# Designing an antibody interface for a RelE/ParE family toxin

The target is a bacterial RelE/ParE family toxin from a type II toxin-antitoxin system. Its binding site spans a helical flank, neighbouring strands and arginine-rich loops.

Target sequence: MKVEYHPAVEKELREIIKYYNGCAAGLGSDFLVEFEKQVASIISNPFLWVEIEKGVRRTLLRRFPYVIYFRIVNPGLLRITVVKHQRRHPRFGRR

Starting antibody Fv: VH: QVQLQQSGTELKKPGASVKISCKATGYTFTNYELEWIKQRPGHGLEWIGEIMPANGITNYNENFKGKATFTANTSSNTVYMQLSSLTSEDSAVYYCARYDIDDAKTYWGQGTLVTVSA VL: DIVMTQSQKFMSTSVGDRVSVTCKASQNIDDELAWYQEKPGQSPKTLIYSATSRASGVPDRFTGSASGTDFTLTITNVQSEDLAEYFCQQVYDFVLTFGGGTKLEIK

Predicted starting complex, target first:
């Protein structure tokens, strides 16, 4: 299964990594490792998470208060659409 | 189902410190931030900050840096807030709270009254 | 920090009336605003999230609206149990802030 990222996700990740690196050295890298690990979990079984709205699914990071939103575009393609703090609600589901 | 149970009322003298607890049940404690809010009559609600129990990372309102310190005990599902160098300005009700993404609600503890008087 | 201003500290109304509580943000916060109700002797509870979305179990006589940085909580057909203090909160920034609160009295 291939993974594509909505362009906004790269900006969102940069902002989050910058924030955590401001908290402590290396903390942005720890976030990115967790993010990549969770994307790998999505790839292994993307249907494990139910739809929260038509075509949109989400999963929580385990150690950081962030959520990955994604779509199963077709049987071979997964799109990561949003990465945001848990308290922020998606208008991001339009992606 | 989410419940946040706070420790009881504290009576303290200026210059002392106090440690308030917030025990969480009904959800996976380590997956969600727990936040603290101060309420004084006439001053409304002030967000003090938050802690992520899974990693211990804290985020404080600048006005409370040096005043408040958060810790978490993941084996007891409890977060603590310590307030140092107490003054009469610290007399307030303090709430712990947790946002639930599934129903878009914030769940509040019952509050802990701290009174600082000579 | 983002300042949230509720210009009315007190409002008085009667059962059956319509009342609006206002909240202004000092900068753009998109729709990242919540409304809370705090009844006497009770902890706050969520009424509105994302500026306009009603939390589950909240009567539909409570509605949220937004225009730019101006946010409004409207209560129609006011009931005696609506006696409370109402707060807005922005959740846009890393540091969250509340409005000063509006106490609603019911005659």
């Amino acid at each position: 299964m291939k993974v594509e990222y909505h362009p906004a996700v790269e900006k969102e990740l940069r902002e989050i990594i910058k924030y955590y690196n401001g908290c402590a050295a290396g903390l942005g890298s720890d976030f990115l490792v967790e993010f990549e690990k969770q994307v790998a979990s999505i790839i292994s079984n993307p249907f494990l998470w139910v739809e929260i709205e038509k075509g949109v699914r989400r999963t929580l990071l385990r150690r950081f208060p962030y959520v990955i939103y994604f779509r199963i575009v077709n049987p071979g393609l997964l799109r990561i659409t949003v990465v945001k703090h848990q308290r922020r609600h998606p208008r991001f589901g339009r992606r | 189902q989410v419940q946040l149970q706070q420790s009881g009322t504290e009576l303290k003298k200026p210059g002392a410190s106090v440690k308030i607890s917030c025990k969480a049940t009904g959800y996976t404690f380590t997956n969600y931030e727990l936040e603290w809010i101060k309420q004084r009559p006439g001053h409304g609600l002030e967000w003090i900050g938050e802690i992520m129990p899974a990693n211990g990372i804290t985020n404080y309102n600048e006005n409370f840096k040096g005043k408040a310190t958060f810790t978490a005990n993941t084996s007891s599902n409890t977060v603590y807030m310590q307030l140092s160098s107490l003054t009469s300005e610290d007399s307030a009700v303090y709430y712990c709270a947790r946002y639930d993404i599934d129903d878009a609600k914030t769940y509040w503890g019952q509050g802990t009254l701290v009174t600082v008087s000579a | 920090d983002i300042v949230m201003t509720q210009s009315q500290k007190f409002m008085s109304t009667s059962v059956g009336d319509r009342v609006s509580v206002t909240c202004k943000a000092s900068q753009n916060i998109d729709d990242e605003l919540a409304w809370y109700q705090e009844k006497p002797g009770q902890s706050p509870k969520t009424l509105i999230y994302s500026a306009t979305s009603r939390a589950s179990g909240v009567p539909d006589r409570f509605t949220g609206s937004a225009s730019g940085t101006d946010f409004t909580l409207t209560i129609t057909n006011v009931q005696s149990e609506d006696l409370a203090e109402y707060f807005c909160q922005q959740v846009y920034d890393f540091v969250l802030t509340f409005g000063g609160g509006t106490k609603l009295e019911i005659k």

Every structure and binding effect described here is computed, not measured. Numbering runs sequentially along each chain. Antibody residues are marked VH or VL, and all others belong to the toxin. Each mutant is built from and compared with the reference, the best design so far.

## The strands, helical flank and rim

Problem: What happens with VH Ile101 to Phe (CDR-H3) and VL Phe94 to Trp (CDR-L3)?

Solution: The pair is predicted to be severely damaging. VH Phe101 keeps isoleucine's contacts with Arg58, Val67 and Gln86 and adds Leu60, while VL Trp94 still meets Tyr19. Extra bulk may fit poorly, but the contacts do not explain the loss.

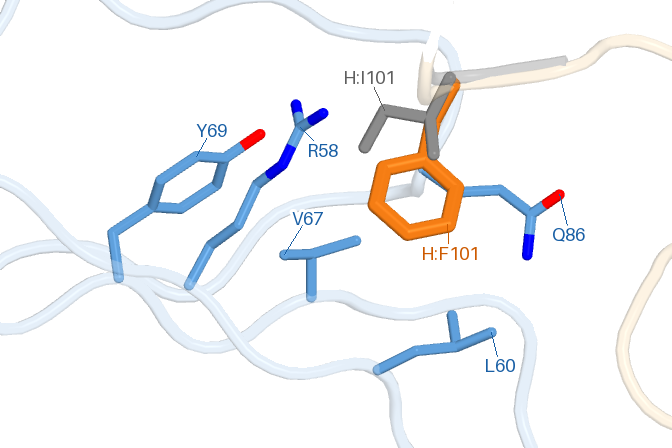
VH Ile101 to Phe near Arg58, Leu60 and Val67, with the old side chain gray, the new one orange and toxin residues blue. Each close-up shows one of several predicted models, with close polar atoms joined by dashes; the text counts only contacts that most of the models share.

Problem: How does VH Ile57 to Thr (CDR-H2) fare with VL Leu96 to Tyr (CDR-L3)?

Solution: Predicted binding hardly moves, and the reference stands. VH Thr57 only grazes Tyr20 and Leu27, where isoleucine rested, and VL Tyr96 gives up leucine's contact with Arg87. That arginine trades salt bridges with VH Glu33 and Glu50 for one with VH Glu35, which may compensate.

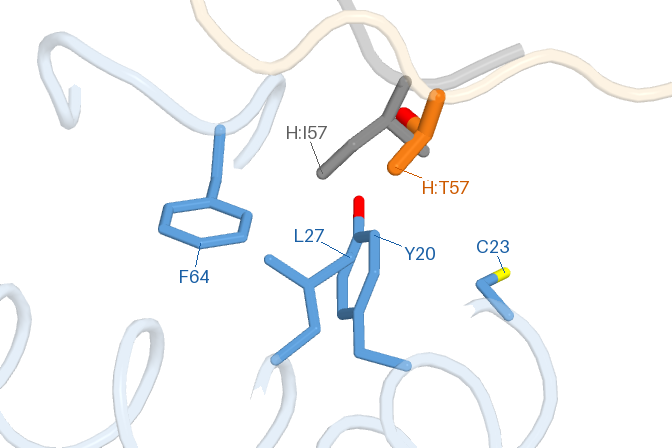
VH Ile57 to Thr near Tyr20 and Leu27.

Problem: What follows from VL Asp31 to Leu and VL Glu32 to Tyr, both in CDR-L1?

Solution: Both are predicted to be tolerated, without gain. VL Tyr32 lies against Arg88 as glutamate did. VL Leu31 cannot form a salt bridge with Arg91, but VL Asp30 takes over, suggesting that neighbouring acids can substitute for each other.

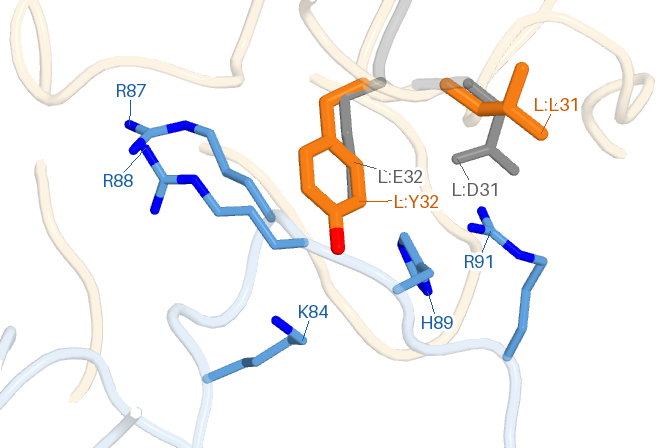
VL Asp31 to Leu and VL Glu32 to Tyr near Arg88 and Arg91.

Problem: What about VH Ile57 to Val with VL Phe94 to Met?

Solution: This mutant is expected to be a stronger binder and becomes the reference. The shorter VH Val57 keeps Tyr20 but lets go of Leu27, and VL Met94 preserves the Tyr19 contact. Both remain hydrophobic, and the contacts offer no clear reason for the gain.

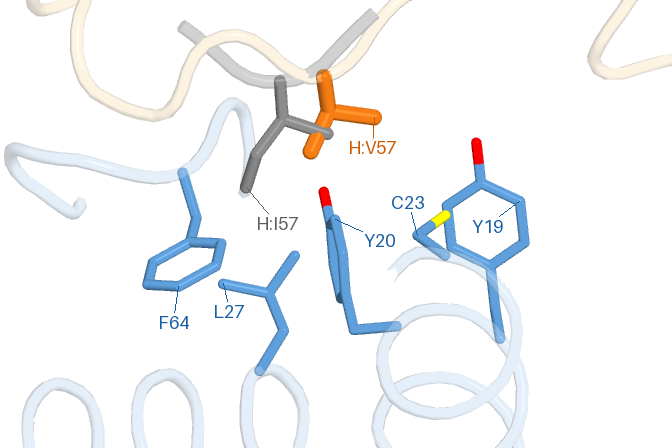
VH Ile57 to Val near Tyr20 and Leu27.

Problem: Do VH Asn59 to His (CDR-H2) and VL Asp31 to Gly change anything?

Solution: Little change is expected, so neither is kept. VH His59 retains the hydrogen bond to Tyr19 and adds ring contact. VL Gly31 loses the Arg91 salt bridge, perhaps offset by new hydrogen bonds from VL Glu32 to His89.

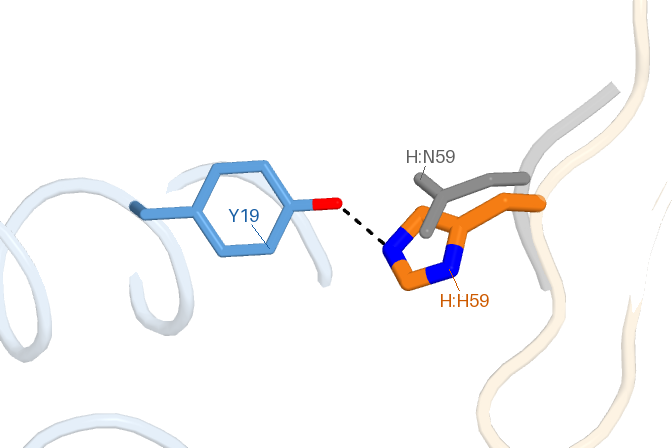
VH Asn59 to His beside Tyr19.

Problem: What is the effect of VL Glu32 to Asp with VL Leu96 to Ile?

Solution: The pair is predicted to be tolerated but no better. The shorter acid touches Arg88 without the former salt bridge, and VL Ile96 meets Arg87 as leucine did. That bridge appears dispensable.

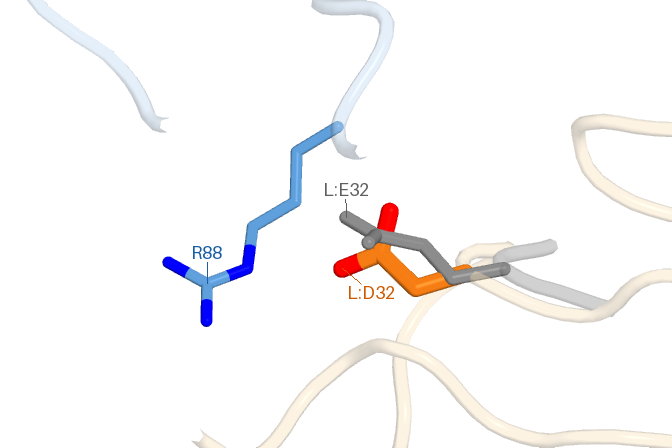
VL Glu32 to Asp beside Arg88.

Problem: How do VH Asn55 to Arg (CDR-H2) and VL Tyr49 to Gln (framework) fare?

Solution: They are expected to hurt badly. VH Arg55 exchanges a hydrogen bond to the Arg63 backbone for contact with Leu27 and Phe64 and a salt bridge with Asp30. VL Gln49 loses tyrosine's contact with His89. VH Met52 also leaves Arg63, so the new bridge may come at the cost of a shifted CDR-H2.

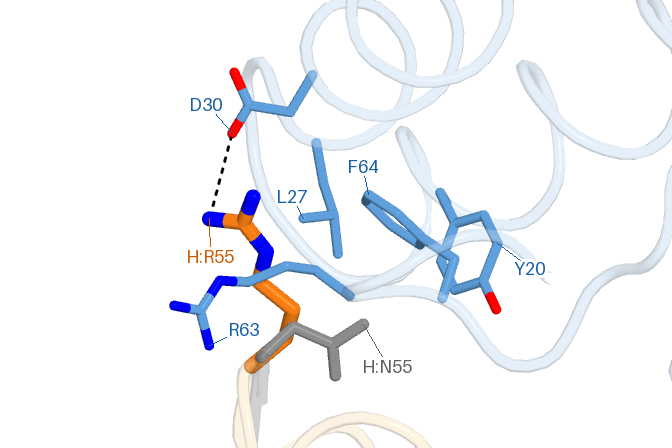
VH Asn55 to Arg near Leu27, Asp30, Arg63 and Phe64.

## The basic loop and adjoining strands

Problem: What comes of VH Tyr99 to His and VH Ala104 to Leu, both in CDR-H3?

Solution: Predicted binding stays level, and the reference is unchanged. VH His99 loses Gln86 but, like tyrosine, touches Arg87 and hydrogen-bonds to His89. VH Leu104 reaches His89, which alanine only brushed, while VL Tyr49 loses it, so gains and losses may cancel.

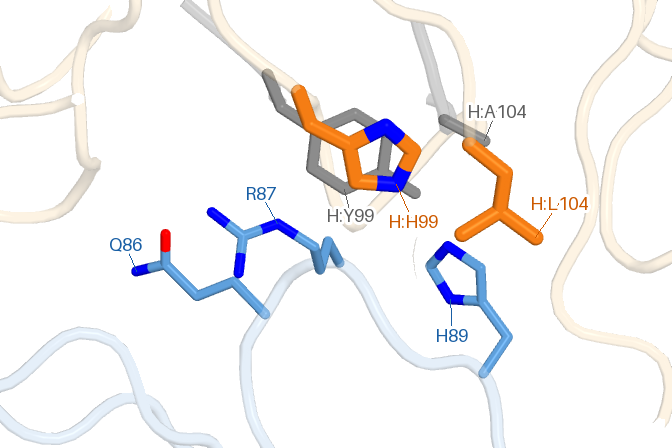
VH Tyr99 to His and VH Ala104 to Leu near Gln86, Arg87 and His89.

Problem: What about VH Asp102 to Gly (CDR-H3) with VL Val91 to Tyr (CDR-L3)?

Solution: A much weaker binder is expected. Glycine removes the salt bridge to Arg58, and VL Tyr91 swaps valine's contact with Arg87 for a backbone hydrogen bond to Arg88. Either the missing charge or the larger ring could be responsible.

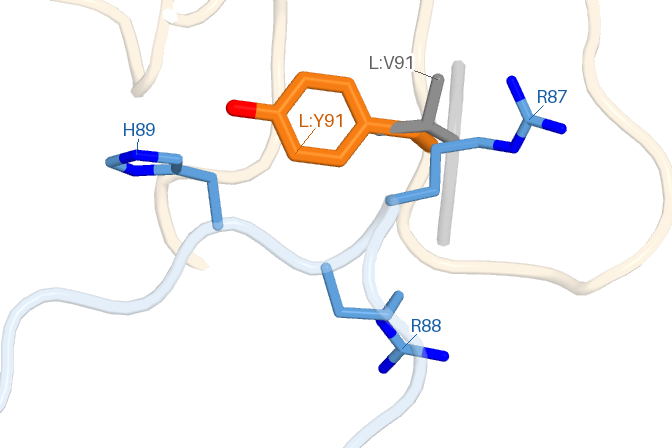
VL Val91 to Tyr near Arg87 and Arg88.

Problem: How does VH Asn31 to Gln (CDR-H1) fare with VL Leu96 to Pro?

Solution: The combination is predicted to be advantageous and becomes the reference. VH Gln31 keeps its backbone hydrogen bond to Gln86, and the longer side chain reaches Leu60 and hydrogen-bonds to the Leu61 backbone. VL Pro96 has less contact with Arg87 than leucine but may stiffen its loop. Either could contribute.

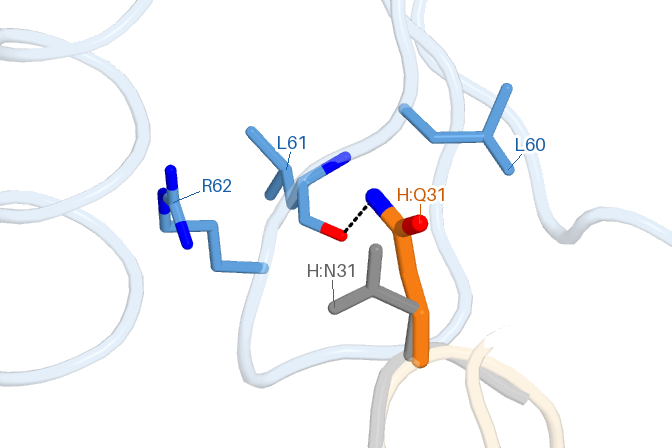
VH Asn31 to Gln near Leu60 and Leu61.

Problem: What happens with VH Gln31 back to Asn and VH Ile101 to Leu?

Solution: These are expected to hurt considerably. VH Asn31 gives up Leu60 and Leu61. VH Leu101 still touches Arg58, Val67 and Gln86 and adds Leu60, but loses its backbone hydrogen bond to Arg58. Lost hydrogen bonds at either position may matter.

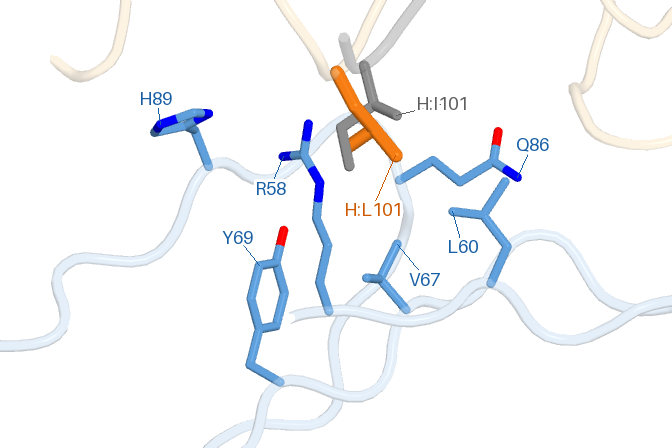
VH Ile101 to Leu near Arg58, Leu60, Val67 and Gln86.

Problem: What follows from VH Tyr99 to Val and VH Asp102 to Ser?

Solution: The pair is predicted to be highly damaging. The mutant cannot be placed reliably on the toxin, so its contacts are unknown. Chemically, valine cannot supply tyrosine's hydrogen bond to His89, and serine lacks the charge that paired with Arg58.

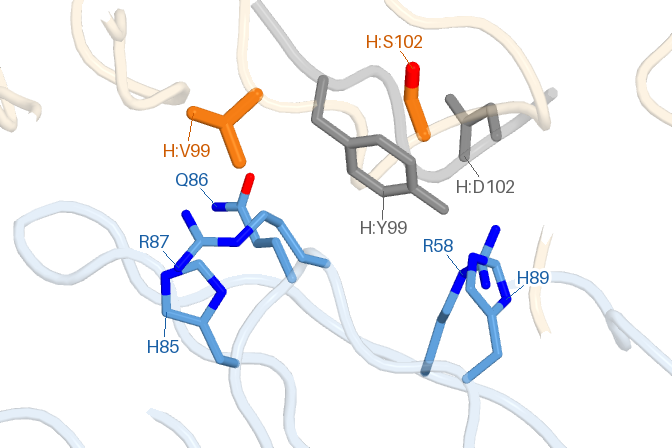
VH Tyr99 to Val and VH Asp102 to Ser, overlaid on the reference's pose near Arg58, Arg87 and His89.

Problem: How do VH Glu50 to Tyr (CDR-H2) and VH Tyr99 to Phe fare?

Solution: This mutant is expected to bind far more weakly. VH Tyr50 trades the Arg87 salt bridge for a hydrogen bond to Tyr19. VH Phe99 still lies along Gln86, Arg87 and His89 but has no hydroxyl to bond with His89. Both remove polar partners from this loop, a plausible cause.

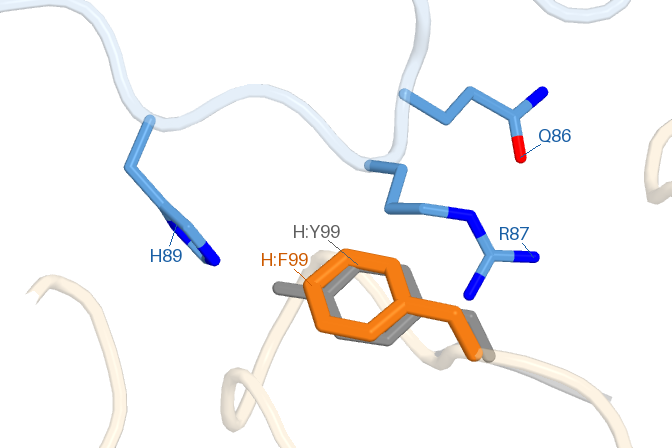
VH Tyr99 to Phe near Gln86, Arg87 and His89.

Problem: What about VH Tyr99 to Asn with VH Ile101 to Glu?

Solution: The substitutions are predicted to be tolerated, leaving the reference in place. VH Asn99 retains only Arg87, so the His89 hydrogen bond is not indispensable. VH Glu101 still touches Val67 and adds a salt bridge to Arg58 and backbone hydrogen bonds to Tyr69 and Lys84. An acid on this basic surface may make up for the lost ring.

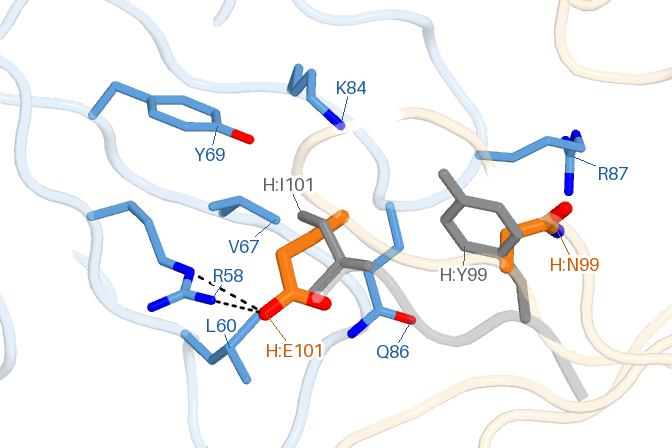
VH Tyr99 to Asn and VH Ile101 to Glu near Arg58, Tyr69, Lys84 and Arg87.

## Where the helix meets the basic loop

Problem: What is the effect of VH Glu33 to Ala (CDR-H1) with VL Met94 back to Phe?

Solution: The pair is expected to help and becomes the reference. VH Ala33 keeps Pro65, sheds glutamate's bonds to His85 and Arg87, and gains a backbone hydrogen bond to Gln86. VH Glu50 takes over His85. VL Phe94 touches Glu15, Ile16 and Tyr19, where methionine met Tyr19 and His85. The smaller alanine may let the interface settle differently, although VH Gln31 loses Leu60 and Leu61.

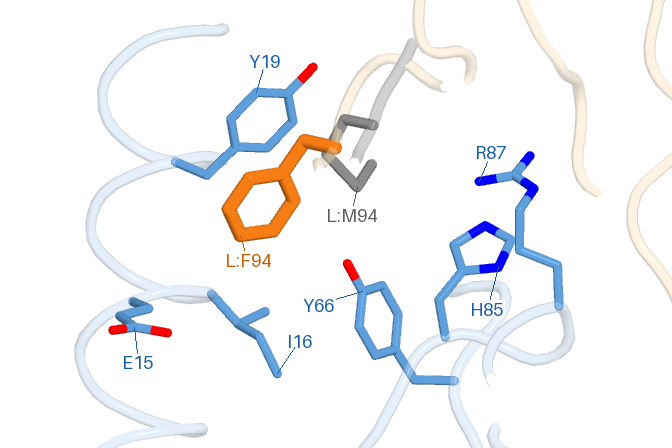
VL Met94 to Phe near Glu15, Ile16, Tyr19 and His85.

Problem: How does VH Ile101 to Tyr fare with VL Phe94 to Arg?

Solution: A weaker binder is expected. VH Tyr101 keeps Arg58 but exchanges Val67 for Leu60 and Gln86. VL Arg94 stays against Tyr19 and hydrogen-bonds to Tyr20 and Tyr66, but loses Glu15 and Ile16 and brings positive charge near Arg87, which may repel it.

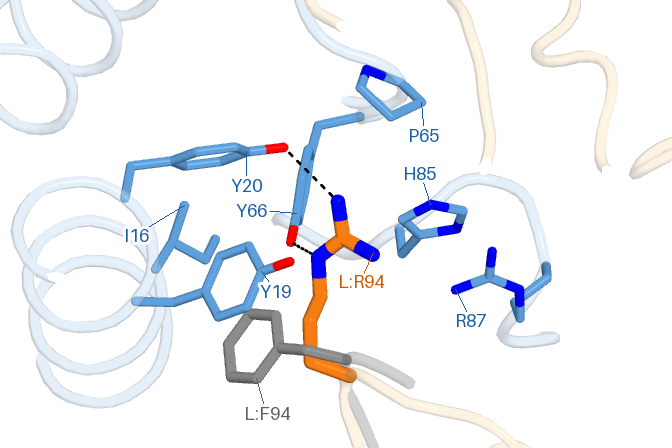
VL Phe94 to Arg near Ile16, Tyr19, Tyr20, Tyr66 and Arg87.

Problem: What happens with VH Gln31 to Asn and VL Phe94 to Arg?

Solution: This pair is predicted to be damaging. VH Asn31 preserves the backbone bond to Gln86. VL Arg94 keeps Tyr19 and hydrogen-bonds to Arg87 and the Glu15 backbone, yet again loses Ile16. Forfeiting that hydrophobic contact may be a cost both VL Arg94 mutants share.

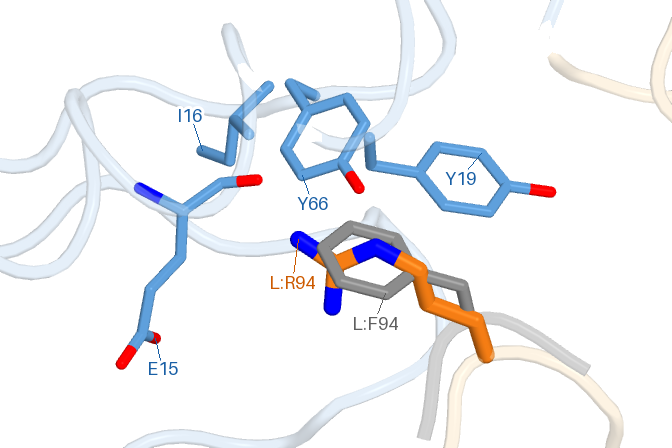
VL Phe94 to Arg near Glu15, Ile16 and Tyr19.

## The whole interface

The best design carries VH Asn31 to Gln, VH Glu33 to Ala, VH Ile57 to Val and VL Leu96 to Pro. It is expected to bind far more strongly than the starting antibody, and its interface is modelled with confidence.

Final antibody Fv: VH: QVQLQQSGTELKKPGASVKISCKATGYTFTQYALEWIKQRPGHGLEWIGEIMPANGVTNYNENFKGKATFTANTSSNTVYMQLSSLTSEDSAVYYCARYDIDDAKTYWGQGTLVTVSA VL: DIVMTQSQKFMSTSVGDRVSVTCKASQNIDDELAWYQEKPGQSPKTLIYSATSRASGVPDRFTGSASGTDFTLTITNVQSEDLAEYFCQQVYDFVPTFGGGTKLEIK

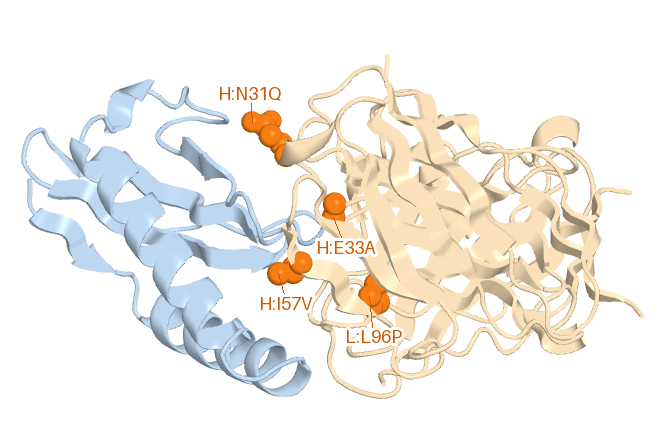
The final complex, with the toxin pale blue, the antibody pale orange and side chains that differ from the start as orange spheres.

Because substitutions come in pairs, lessons about single positions are inferences. The predictions favor well-placed acids: VH Asp102 against Arg58, and VH Glu35 and Glu50 around Arg87. The acids at VL 31 and 32 are more replaceable, and VH 33 can be a small alanine.

They also favor hydrophobic side chains of moderate size: VL Phe94 against Ile16 and Tyr19, VH Met52 and Val57 near Phe64, VH Ile101 against Val67, and VL Val91 and Pro96 beside Arg87. VH 99 suits tyrosine, with histidine or asparagine tolerated in the pairs tried, while VH Gln31 holds Gln86 through its backbone.

The predictions argue against removing the acid at VH 50 or 102, arginine at VH 55 or VL 94, valine or phenylalanine at VH 99, and leucine or an aromatic ring at VH 101.